# Minibinder variants against a Streptomyces SseB N-terminal domain-containing protein

Target sequence: MSLADEVAAAHAGDPNPAALVGEFRRTPVLIPLVNDSLMTAELSGIRWLYAFSDEQELARFAVSRGAAPETELSYARAVGARLLDVVIPAIEGPAGVVLDAGSEQGMVFPPVSGIVPDSVAIDLTEPGKADSRPDAPVAGGAA

Starting binder, 63 residues: SPPNKITVREAFKRLAQALAKLAPKWGELSPEKRRAIINRLREISPYIEEAEKVLKELEKAEQ

Modelled complex:
Amino acid sequence: MSLADEVAAAHAGDPNPAALVGEFRRTPVLIPLVNDSLMTAELSGIRWLYAFSDEQELARFAVSRGAAPETELSYARAVGARLLDVVIPAIEGPAGVVLDAGSEQGMVFPPVSGIVPDSVAIDLTEPGKADSRPDAPVAGGAA
Amino acid sequence: SPPNKITVREAFKRLAQALAKLAPKWGELSPEKRRAIINRLREISPYIEEAEKVLKELEKAEQ
Repeated sequence: MSLADEVAAAHAGDPNPAALVGEFRRTPVLIPLVNDSLMTAELSGIRWLYAFSDEQELARFAVSRGAAPETELSYARAVGARLLDVVIPAIEGPAGVVLDAGSEQGMVFPPVSGIVPDSVAIDLTEPGKADSRPDAPVAGGAA
Repeated sequence: SPPNKITVREAFKRLAQALAKLAPKWGELSPEKRRAIINRLREISPYIEEAEKVLKELEKAEQ
């Protein structure tokens, strides 16, 4: 089963979150570059890294943001695992991935345990909600 | 490795060409699949003339 299949199933009301993350991790995606930097946006304190399934989805997004046909789009290729395990932890503050933004077949991978490494998962590191909870870290008990 | 580059025009041209390869099988596609292909071509046709040509051909097949 492919990432596209898992995304489609989720949109049809039959999500399998573990399989969805697993397929994303194995799937090459396109990461747009703006002035040689990663394309991101911040919403509600989370920095969202844009990723696209293919050049057509990237172009559709660019057009929705005002790009002309002659506009040149720059991107790197990486598998989802590299985004979640390497790129996301290198971003200052909490960060997640938005796949195929603007598409009805889009998907969000938030910075939570089971998706990003525990060290940057906000459900494990959120100070306001976890300040009186002894089991905030999953592995190893107390932090 | 160095970044990849593509224009919006080239990305949509490749999509239109891929969709045009379904034309010999058009009658074998479900009505839902045919409608989805037409809608994708309509969406990109303002940006590339090749998509408009493919759209016109397929819309005639629907009549």

The site on the target comprises a helical stretch from E55 to V63, a loop from A67 to T71, and the strand that follows. The binder's short strand pairs with target L73 and Y75 through backbone hydrogen bonds. Its first helix places V8 and F12 against the target, and its second contributes E43 and Y47. All structures and binding effects here are computed, and none has been tested experimentally.

## 1. N4E/V8Y

N4E/V8Y is predicted to be severely damaging relative to the start. Originally, binder N4 pairs with target Y75, while V8 nestles among target A59, P69 and L73. The candidate has no reliable bound arrangement. Tyrosine may be too bulky for the valine's space, though the two changes cannot be separated.

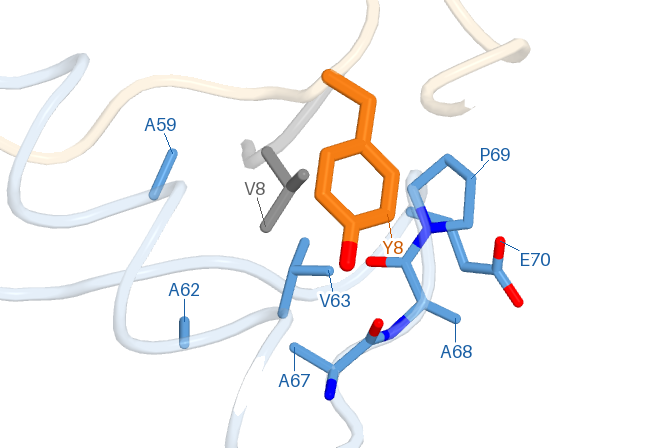
V8Y overlaid on the earlier pose near target A59, V63 and P69, with the old side chain gray, the new one orange and target residues blue. Each close-up shows one of several predicted models, with close polar atoms joined by dashes; the text goes by what most predictions agree on, which may be fewer bonds.

## 2. V8W/R14N

The prediction for V8W/R14N is also strongly damaging, with no dependable placement on the target. Tryptophan greatly enlarges binder position 8, and asparagine removes the charge behind R14's salt bridge to target E55. Either could be responsible.

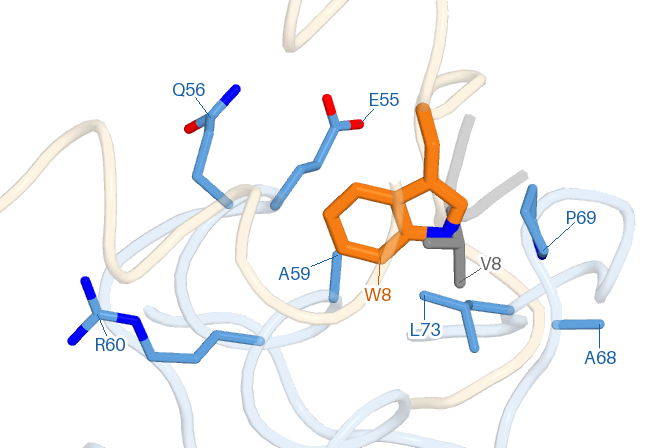
V8W overlaid on the earlier pose, with target A59, P69 and L73.

## 3. A11Y/E43V

A11Y/E43V is expected to be highly damaging. In the start, binder A11 lies against target E55 and Q56, and E43 forms a salt bridge with target R60. Crowding by tyrosine and loss of the charge pair are plausible causes, but the candidate's pose is too uncertain to tell.

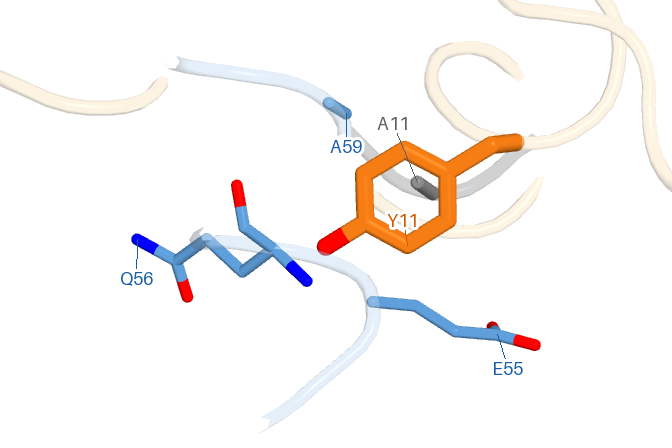
A11Y beside target E55, Q56 and A59.

## 4. N4M/T7Y

Combining N4M/T7Y is predicted to be very damaging, so the start remains the best design so far. Both changes fall in the binder's strand, where N4 meets target Y75 and T7 touches target E70. Larger side chains may disturb the pairing, although no trustworthy complex is available to show it.

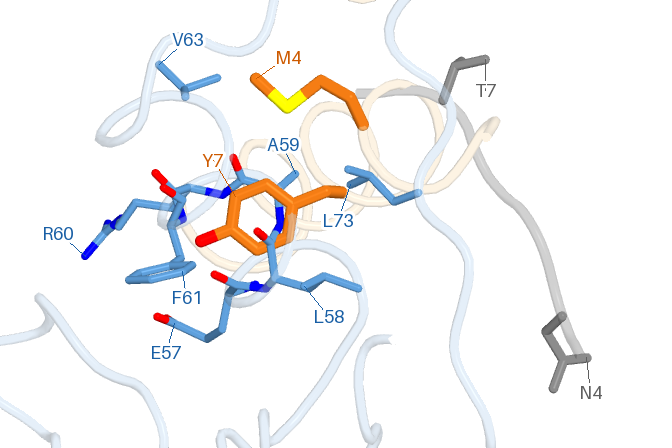
N4M/T7Y overlaid on the earlier pose, with target E57 to F61, V63 and L73.

## 5. K5A/R40P

K5A/R40P is predicted to be tolerated, without gain, and is not kept. Binder A5 still touches target E72 but lacks lysine's salt bridge to it and contact with S74. Proline in the second helix removes R40's positive charge from beside target R60. The effects may offset each other, or both may be small.

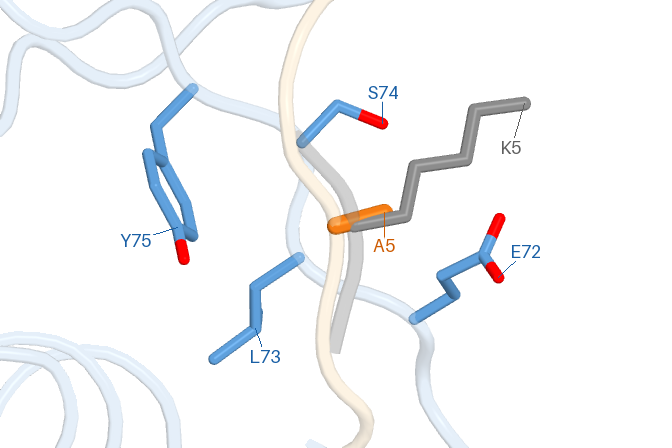
K5A alongside target E72 to Y75.

## 6. L15H/A18R

L15H/A18R is predicted to be advantageous and becomes the best design so far. In the binder's first helix, H15 rests on target Q56 as leucine did, while R18 makes no lasting target contact. Binder F12 and R40 now also touch Q56, and A11 loses its backbone hydrogen bond to it. This repacking may help, but neither change is isolated.

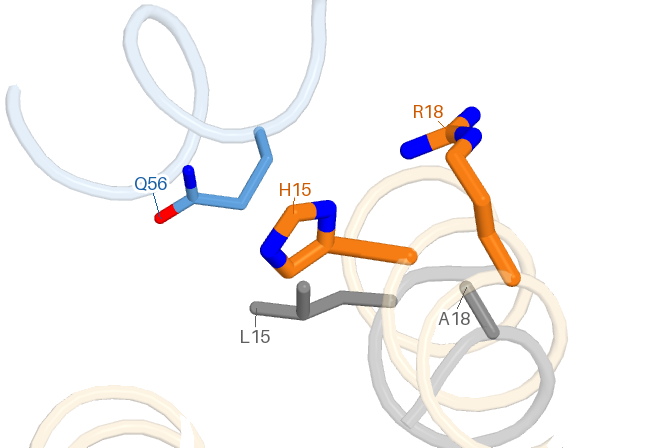
L15H/A18R with target Q56.

## 7. N4E/H15L

N4E/H15L is modelled as tolerated, about level with the best design so far, and is not carried forward. Binder E4 keeps the backbone pairing with target Y75, adding a hydrogen bond to it and a salt bridge to R77, but approaches negatively charged E55. With leucine restored, the Q56 contacts revert. This suggests that V8Y was the main problem in candidate 1.

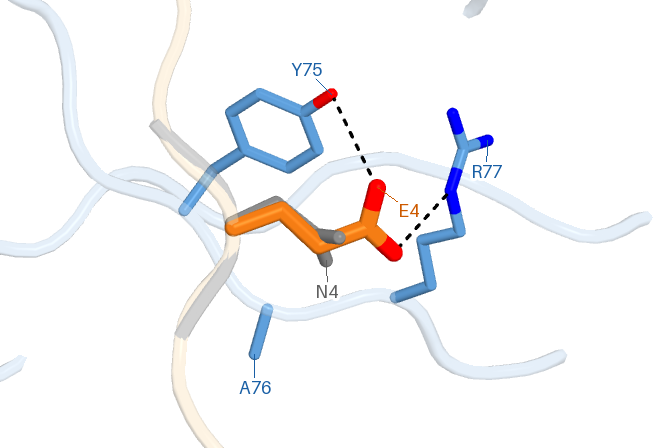
N4E near target Y75, A76 and R77.

## 8. L58F

L58F alone is predicted to be advantageous and is retained. Neither residue at this position in the binder's third helix consistently touches the target, so contacts do not explain the gain. Phenylalanine might improve the binder's internal packing.

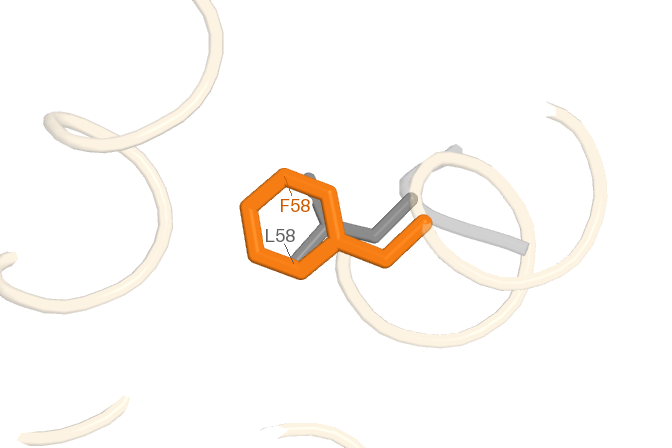
L58F, with no target residue close enough to draw.

## 9. F12L

F12L is computed to be damaging. The binder's aromatic ring spans target Q56, A59, R60 and V63, whereas leucine reaches only A59. Binder T7 and V8 also lose their packing on target E70 and A59 respectively, and R40 its hydrogen bond to Q56. The broad ring probably helps seat the surrounding interface.

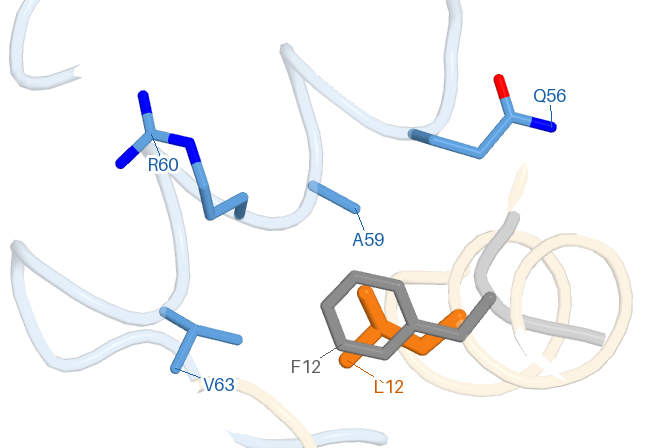
F12L facing target Q56, A59, R60 and V63.

## 10. K5N/F12M

For K5N/F12M, the predicted effect is severely damaging. Binder N5 exchanges the salt bridge with target E72 for a hydrogen bond to S74. M12, like leucine, touches only target A59, and neighbouring contacts again fall away. Reduced coverage of the target helix likely contributes, though K5N may add to the loss.

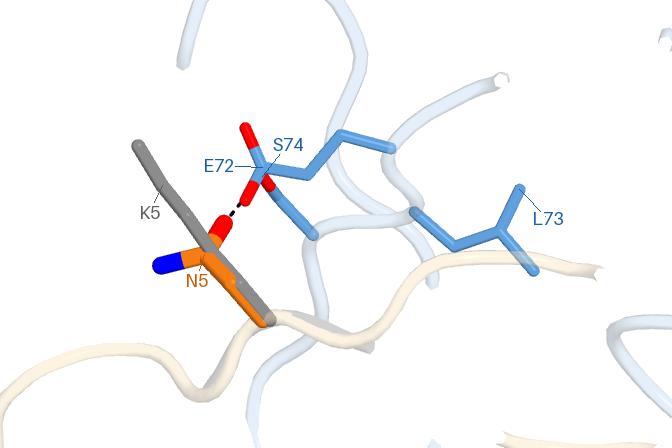
K5N beside target E72, L73 and S74.

## 11. I6H/H15T

I6H/H15T is expected to be strongly damaging. Binder I6 ordinarily leans on target E55 and bonds through its backbone to L73, while H15 meets target Q56. The candidate cannot be placed reliably. Histidine may suit the strand less than branched isoleucine, and threonine is generally a poor helix former.

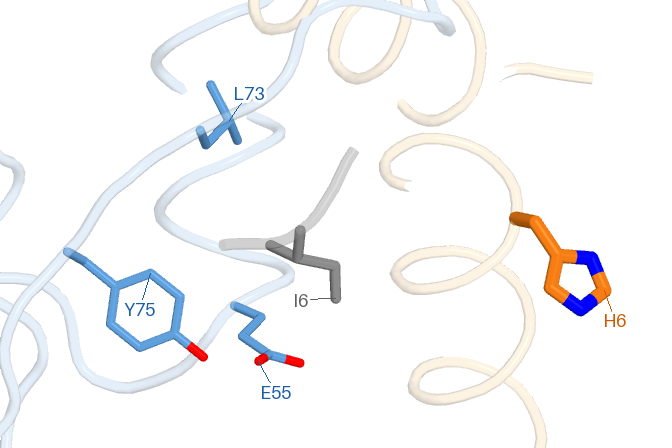
I6H overlaid on the earlier pose, with target E55, L73 and Y75.

## 12. R9K/I48T

R9K/I48T is predicted to be highly advantageous, and both changes are carried forward. Binder K9 preserves the backbone hydrogen bond and packing with target P69 but lacks the salt bridge that R9 had by now formed with E70. Binder loop position 48 has no persistent target contact before or after. The contacts leave this large gain unexplained, and neither change can be credited alone.

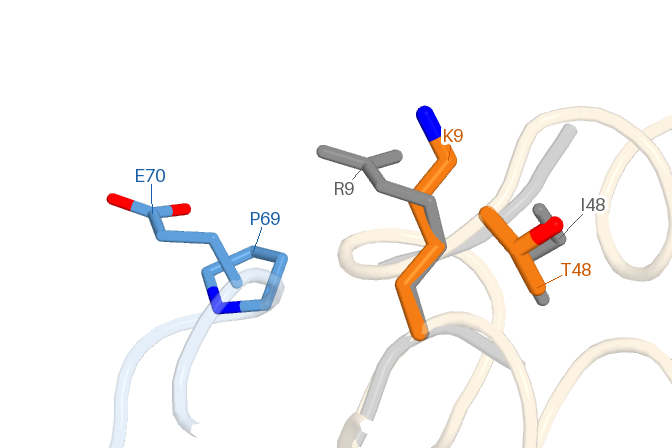
R9K/I48T with target P69 and E70.

## 13. V8Y/R40Y

V8Y/R40Y is computed to be very damaging. Binder Y8 spreads toward target V63, A67 and A68, giving up L73 and the backbone bond to T71, and K9 loses its backbone bond to P69. Y40 only grazes target Q56 and R60, whereas R40 hydrogen-bonds to Q56 and pairs with E57. Together with candidates 1 and 2, this suggests that position 8 cannot accommodate a large ring.

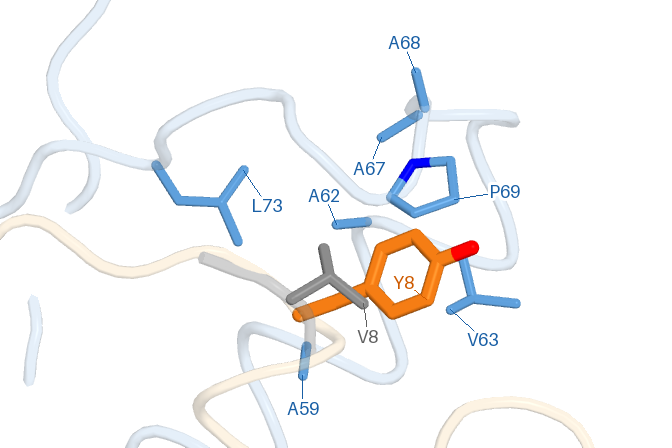
V8Y among target A59, V63, A67, A68, P69 and L73.

## 14. K9Y/E43Q

The pair K9Y/E43Q is predicted to be severely damaging. Binder Y9 retains lysine's contacts with target P69, and V8 gains contact with V63, but neutral Q43 loses the salt bridge to target R60 and scarcely reaches it. That loss is a plausible cause, consistent with candidate 3, although K9Y may also matter.

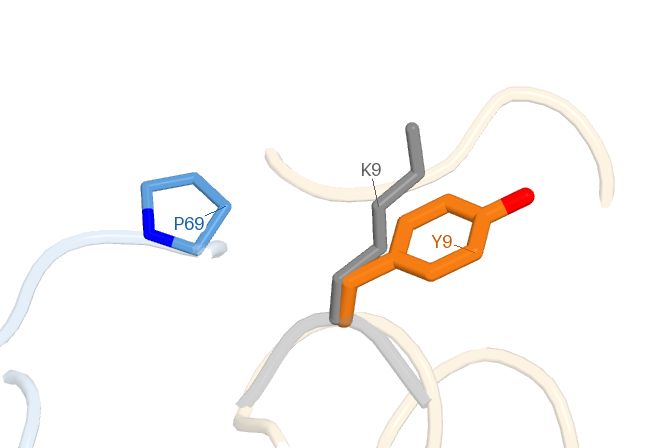
K9Y next to target P69.

## 15. I6H

On its own, I6H is predicted to be highly damaging. Where isoleucine contacts target E55 and L73, histidine yields no credible bound pose. This change could therefore account for candidate 11, perhaps because a polar ring fits poorly where the strands pair.

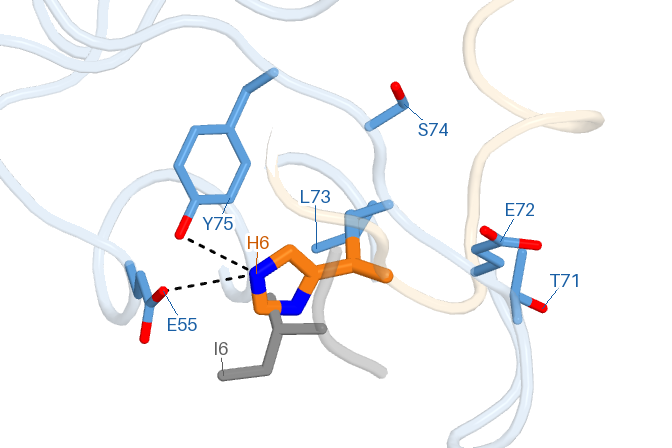
I6H with target E55 and T71 to Y75.

## 16. I6V

I6V is predicted to be tolerated, with essentially no difference, so isoleucine stays. Binder V6 maintains both the packing against target E55 and the backbone bond to L73. Both side chains are hydrophobic and beta-branched, which probably suits this strand position.

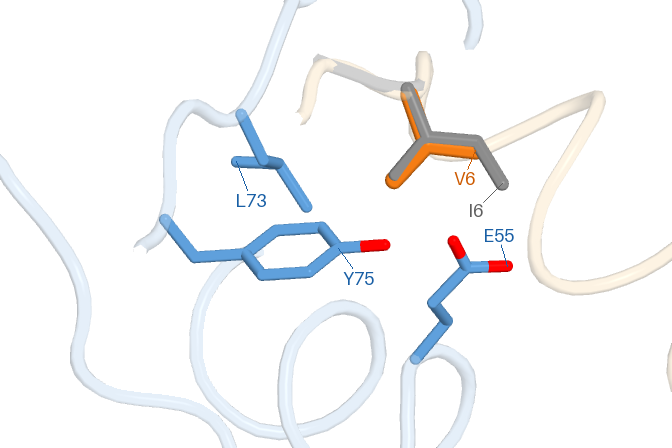
I6V near target E55, L73 and Y75.

## The final design and what the target favors

The best design overall is candidate 12, which carries R9K/L15H/A18R/I48T/L58F and is predicted to be far better than the start.

Final sequence: SPPNKITVKEAFKRHAQRLAKLAPKWGELSPEKRRAIINRLREISPYTEEAEKVLKEFEKAEQ

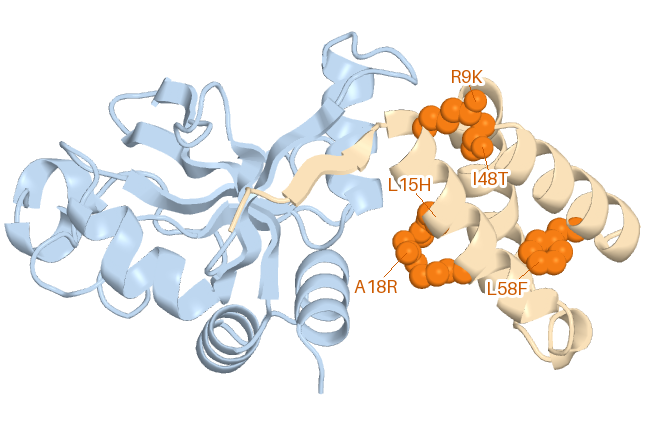
The final complex, with the target pale blue, the binder pale orange and side chains that differ from the start as orange spheres.

The predictions favor a binder whose positions 4, 6, 8 and 9 make backbone hydrogen bonds to target Y75, L73, T71 and P69. They favor isoleucine or valine at binder position 6, compact valine at 8, and phenylalanine at 12 to cover the target helix. A small residue at 11 and an acidic one at 43, facing target R60, also appear preferable, though that evidence comes from paired changes.

The predicted gains come with H15/R18, K9/T48 and F58, so positions away from the interface deserve attention too, while binder positions 4, 5 and 40 accept some variation. The models argue against histidine at 6 and leucine at 12 and, less directly, against methionine at 12, large aromatics at 8 or 11, and removing the charge at 43.